Researcher: The target is a putative 2-succinyl-6-hydroxy-2,4-cyclohexadiene-1-carboxylate synthase from the Bacteroidota/Chlorobiota group: MLNYTTTGCTEKPVVCFLHGFMGDSSDWDEITDALSDDAHCIRVDLPGHGQSTGLPSYVYSMEGATQSLADVLDDAGIQDCHLVGYSMGGRVALYFAMNHPERVRSLVLESASPGLTSSADRDARLAVDKERSARIQNDLSGFLKEWYRMPLFKSLARYDLVESMITKRAKNDPDDLARALIGMSVGGQPSLWERLKEMDIPTLACTGALDDKYVKTTRYMAVGSRRMETVIVPDAGHNVHAERPQAFLSHLVYFLSRN

The starting binder is a nanobody of 120 residues: QVQLVESGGGLVQAGGSLRLSCAASGFFFEGRKMAWYRQAPGKQRELVAAIDFRGSTNYADFVKGRFTISRGNAKNTVYLQMNSLSVEDTAVYYCATIGFLRDSKIPDYWGQGTQVTVSS

Numbering is sequential along each chain, with no antibody scheme. Where does the nanobody sit?

Modeller: All structures and binding outcomes here are computed predictions, not measurements. The site joins a largely hydrophobic helical surface of the target (A34, L35, L249, V253, Y254, L256) with loops carrying K12, P13, D37 and D38. The binder covers the hydrophobic part with F28 in CDR1, F53 and R54 in CDR2, and F100 and L101 in CDR3. Its R32, D108 and Y109 meet the charged residues.

Researcher: The first step is F to I at position 53, where the phenylalanine lies against target Y254 and S257. What happens?

Modeller: The substitution is predicted to be neutral, so the parent sequence, meaning the best design so far, stays unchanged. Isoleucine keeps target Y254 and trades S257 for V253, while binder R102 comes near the like charge of target K12. An aromatic ring seems dispensable here.

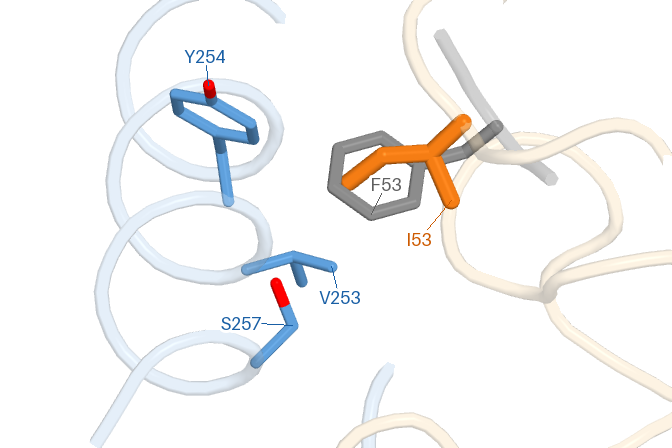
F to I at position 53, with the old side chain in gray, the new one in orange, and target V253, Y254 and S257 in blue. Each close-up shows one of several predicted models, with close polar atoms joined by dashes; a bond that most other predictions lack is treated as absent in the text.

Researcher: What about F to M at position 53, replacing the same ring beside target Y254 and S257?

Modeller: This is predicted to be beneficial, and M53 enters the parent sequence. Methionine rests on target V253 and Y254, just as isoleucine does, so the contacts alone do not explain the difference. Its flexible, unbranched chain may fit the helix surface more comfortably.

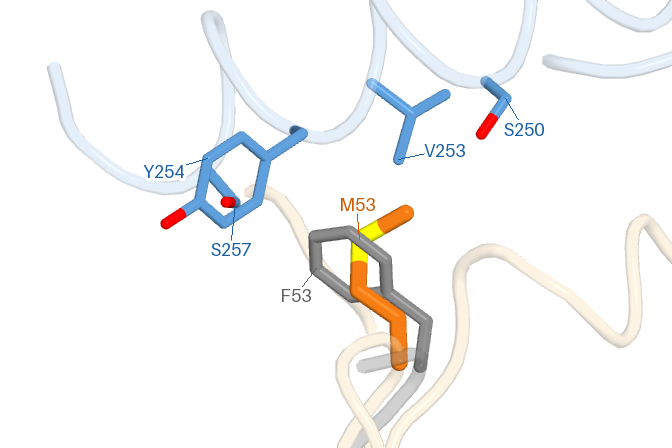
F to M at position 53, beside target S250, V253, Y254 and S257.

Researcher: In CDR3, binder R102 now sits close to target K12. How does R to P at position 102 fare?

Modeller: It is predicted to be beneficial and is carried forward. Proline nestles against target S257 and N259. Removing a positive charge near the lysine probably eases repulsion, and proline may also steady the loop.

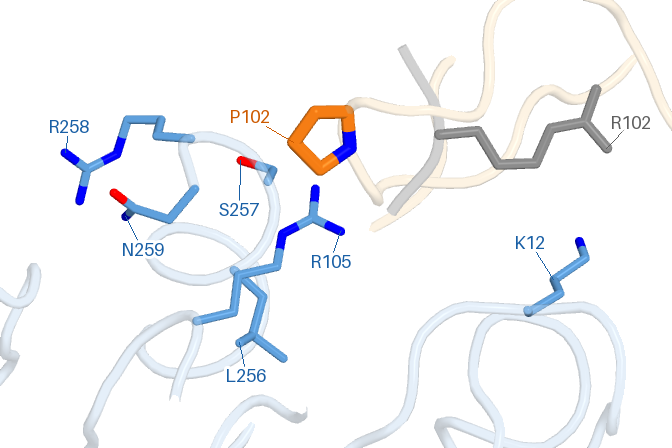
R to P at position 102, with target K12, S257, R258 and N259.

Researcher: Binder G99, also in CDR3, only grazes target D38. What does G to Y at position 99 do?

Modeller: The prediction is strongly deleterious, and glycine stays. The nanobody has no reliable placement on the target, so there are no new contacts to describe. A large ring may not fit, or the loop may need glycine's backbone freedom.

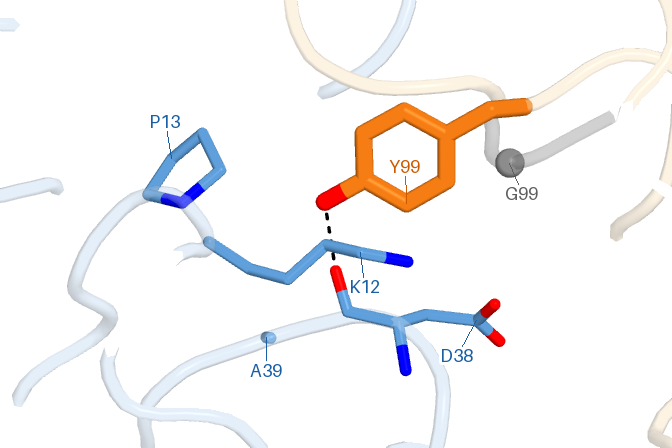
G to Y at position 99, with target K12, P13, D38 and A39.

Researcher: The next step combines E to Q at position 30, G to N at position 99 and P to S at position 102. In the parent sequence, E30 in CDR1 hydrogen-bonds to target S250, G99 skims target D38, and P102 leans on target S257 and N259.

Modeller: Together they are predicted to be deleterious, and none is kept. Q30 and S102 make no lasting contact. N99 lies against target D38 and hydrogen-bonds to its backbone. Binder F100 gains target S257 but loses its own backbone bond to D38, and binder F28 loses target A34. The new contacts apparently fail to repay the losses, though no single substitution can be blamed.

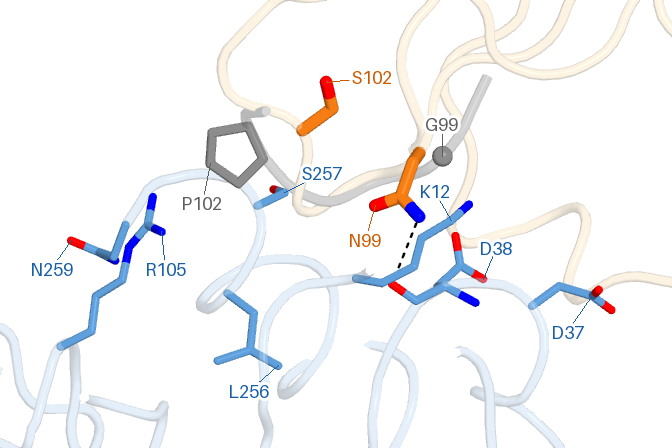
P to S at position 102 and G to N at position 99, with target D37, D38, S257 and N259.

Researcher: And G to D at position 99 alone, where glycine brushes target D38?

Modeller: That is predicted to be strongly deleterious and is dropped. No dependable bound arrangement emerges. Repulsion from target D38 could contribute, but uncharged tyrosine also fares badly, so limited room or backbone geometry is the likelier shared cause.

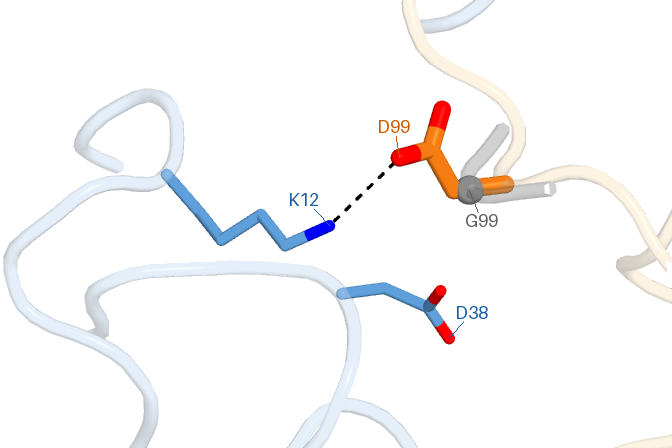
G to D at position 99, with target K12 and D38.

Researcher: Consider F to L at position 28, R to Y at position 54 and D to K at position 103. Binder F28 covers target A34, L249 and V253, R54 rests on target Y254, and D103 in CDR3 forms a salt bridge with target R105.

Modeller: This set is predicted to be strongly deleterious, leaving the parent sequence as it is. The complex is too uncertain to read contacts from. Leucine may cover less of the hydrophobic patch, and lysine would put a positive charge near target R105, but the three effects cannot be separated.

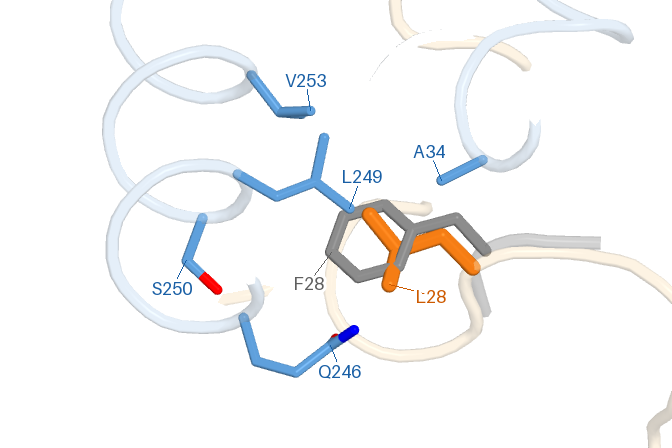
F to L at position 28, with target A34, L249 and V253.

Researcher: What of G to H at position 26, G to V at position 31 and F to Y at position 100? The two CDR1 glycines lightly touch target D37 and V253, respectively. Binder F100 sits among target L35, D38, V253 and L256, with a backbone hydrogen bond to D38.

Modeller: The combination is predicted to be strongly deleterious and is set aside. It yields no trustworthy binding geometry. Tyrosine might bury a hydroxyl in mostly nonpolar surroundings, or side chains replacing the glycines might distort CDR1.

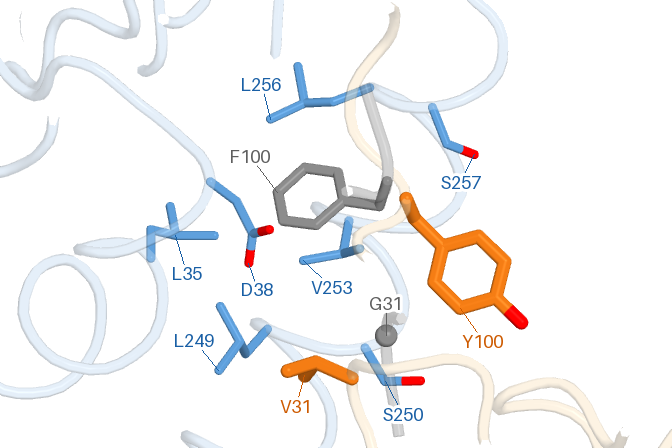
F to Y at position 100 and G to V at position 31, with target L35, D38, V253 and L256.

Researcher: Binder D108 in CDR3 makes a salt bridge with target K12. What follows from D to S at position 108?

Modeller: A strongly deleterious effect is predicted, so aspartate remains. Serine finds no stable partner on the target. Binder E30 also loses its hydrogen bond to target S250, and binder R32 its bond to the backbone of target D37. Binder M53 gains target S257, and R32 is no longer near K12, but these shifts do not compensate. The aspartate may help position the loops as well as pairing charges.

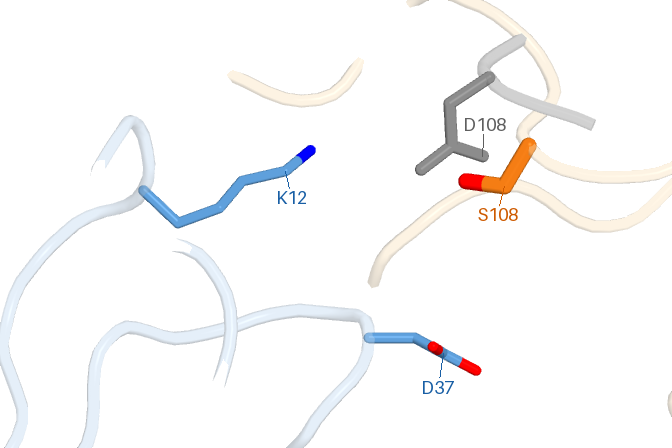
D to S at position 108, with target K12 and D37.

Researcher: Now take M to L at position 53, L to W at position 101 and D to G at position 103. M53 contacts target V253 and Y254, L101 contacts target P13, A39 and L256, and D103 pairs with target R105.

Modeller: This step is predicted to be beneficial, and all three join the parent sequence. W101 keeps target P13 and L256, reaches V15 and H82 on the target's strands, and hydrogen-bonds to the backbone of D38. L53 makes only glancing contact and G103 nothing steady. Binder F100 gains target S257 while losing its backbone bond to D38, binder P102 gains target R258, and binder R32 is no longer near target K12. Tryptophan's broad ring, with its hydrogen-bond donor, plausibly drives the gain, but no variant isolates it.

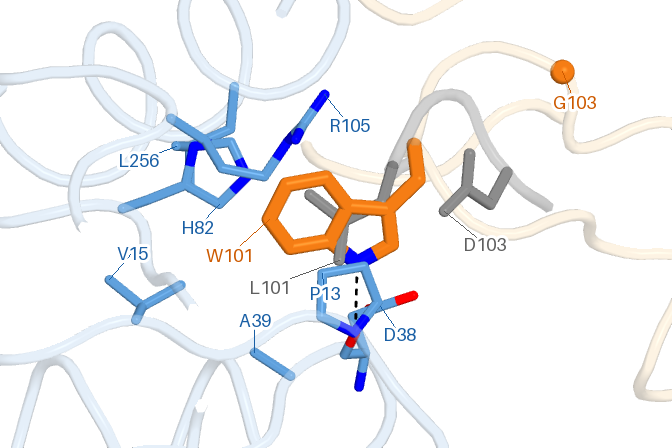
L to W at position 101 and D to G at position 103, with target P13, V15, D38, H82, R105 and L256.

Researcher: How about G to N at position 26, P to Y at position 102 and Y to K at position 109? G26 just reaches target D37, P102 lies along target S257, R258 and N259, and Y109 in CDR3 hydrogen-bonds to target D37.

Modeller: They are jointly predicted to be deleterious and are not retained. Neither N26 nor K109 holds a contact, even though lysine could in principle pair with target D37. Y102 forms a backbone-to-backbone hydrogen bond with target S257 in place of proline's packing. Losing that packing, the Y109 bond, or both may account for the decline.

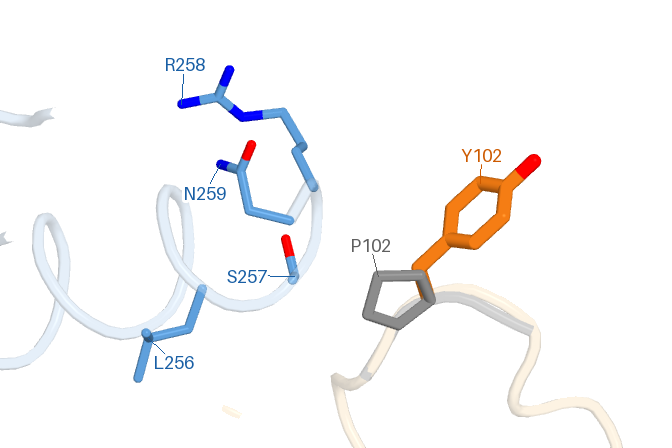
P to Y at position 102, with target L256, S257, R258 and N259.

Researcher: Binder L53 has only light contact with target V253, Y254 and S257. What does L to N at position 53 give?

Modeller: It is predicted to be deleterious, so leucine stays. Asparagine grazes target V253 and S257 but not Y254, and binder R32 is again close to target K12. Since the two side chains are similar in size, this position probably prefers a nonpolar one even when contact is light.

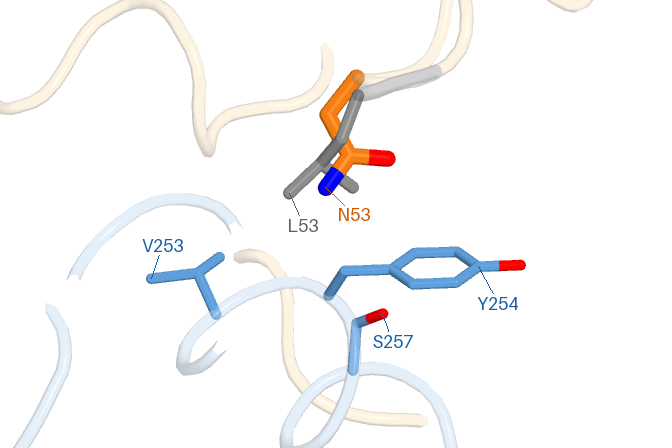
L to N at position 53, with target V253, Y254 and S257.

Researcher: Another step joins G to N at position 26, F to W at position 28 and W to H at position 101. G26 skims target D37, and F28 lies on target A34, L249 and V253. W101 touches target P13, V15, H82 and L256 and bonds to the D38 backbone.

Modeller: The result is predicted to be strongly deleterious, and the parent sequence stands. H101 keeps the hydrogen bond and target P13 but loses V15, H82 and L256. W28 exchanges target A34 for S250, N26 still skims target D37, and binder R32 nears target K12. The smaller, more polar histidine likely leaves space unfilled, though the altered packing at position 28 may also matter.

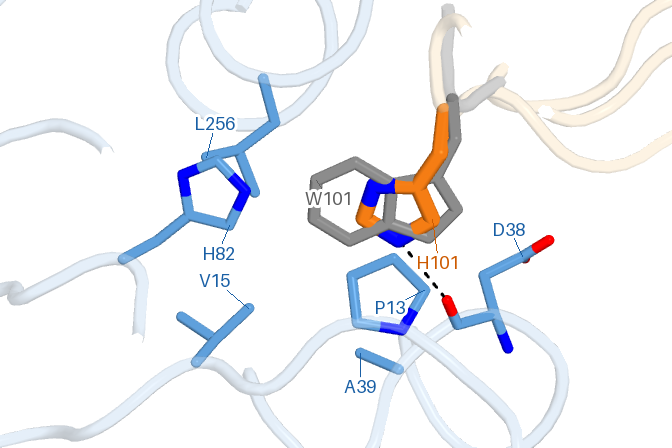
W to H at position 101, with target P13, V15, D38, H82 and L256.

Researcher: And F to V at position 28 alone, replacing the ring on target A34, L249 and V253?

Modeller: Valine is predicted to be strongly deleterious and is not adopted. It still touches target A34 and L249 but misses V253. Hydrophobic character alone seems insufficient without the reach to span this patch.

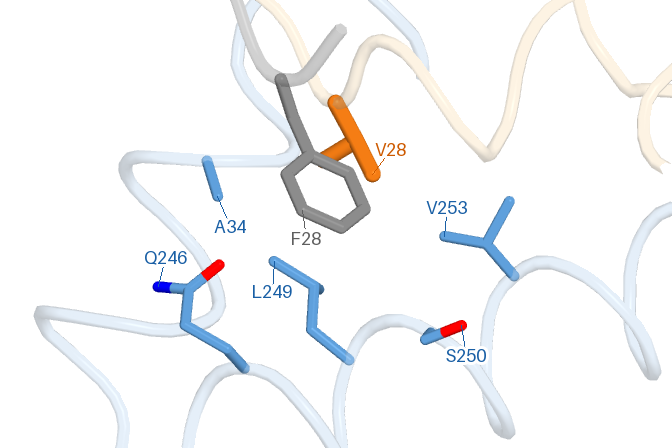
F to V at position 28, with target A34, L249 and V253.

Researcher: What happens with R to Y at position 32, R to V at position 54 and G to A at position 99? R32 has a salt bridge to target D38, R54 leans on target Y254, and G99 brushes target D38.

Modeller: These are predicted to be strongly deleterious together, and none goes forward. Y32 touches and hydrogen-bonds to target D38, V54 keeps target Y254, and A99 grazes target K12 and D38. Binder F28 loses target A34, and binder Y109 its bond to target D37. Giving up the salt bridge may be costly, but every variant that replaces G99 also does worse, so the cause remains open.

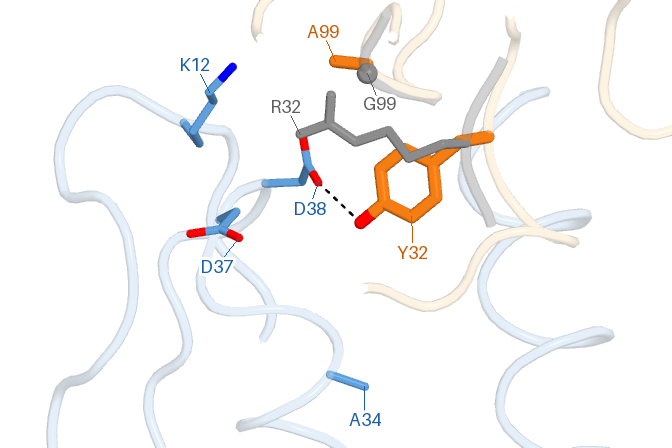
R to Y at position 32 and G to A at position 99, with target K12, A34, D37 and D38.

Researcher: Which design is best overall?

Modeller: It carries F to L at position 53, L to W at position 101, R to P at position 102 and D to G at position 103. Its modelled interface is confident, and its predicted binding is far better than that of the start. Its sequence is: QVQLVESGGGLVQAGGSLRLSCAASGFFFEGRKMAWYRQAPGKQRELVAAIDLRGSTNYADFVKGRFTISRGNAKNTVYLQMNSLSVEDTAVYYCATIGFWPGSKIPDYWGQGTQVTVSS

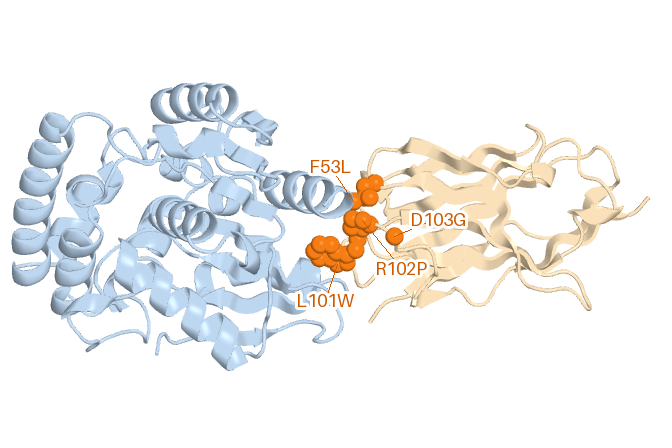
The whole final complex, with the target in pale blue, the binder in pale orange, and side chains that differ from the start as orange spheres.

Researcher: So what does this target want from a binder?

Modeller: The predictions favor an aromatic core: binder F28 spanning target A34, L249 and V253, F100 against target L35, V253 and L256, and W101 reaching target P13, V15 and H82. The evidence for F100 and W101 comes only from combined substitutions. Nearby, they favor glycine at binder position 99, proline over arginine at 102, and a nonpolar residue such as methionine or leucine at 53.

Around that core, they favor keeping binder D108, although its salt bridge to target K12 is not among the best design's firm contacts. That design also pairs binder R32 with target D38, Y109 with target D37, E30 with target S250 and R54 with target Y254, though none of these is varied alone. The clearest things to avoid are a side chain at position 99, a short residue at 28, a polar one like asparagine at 53, and loss of the acid at 108.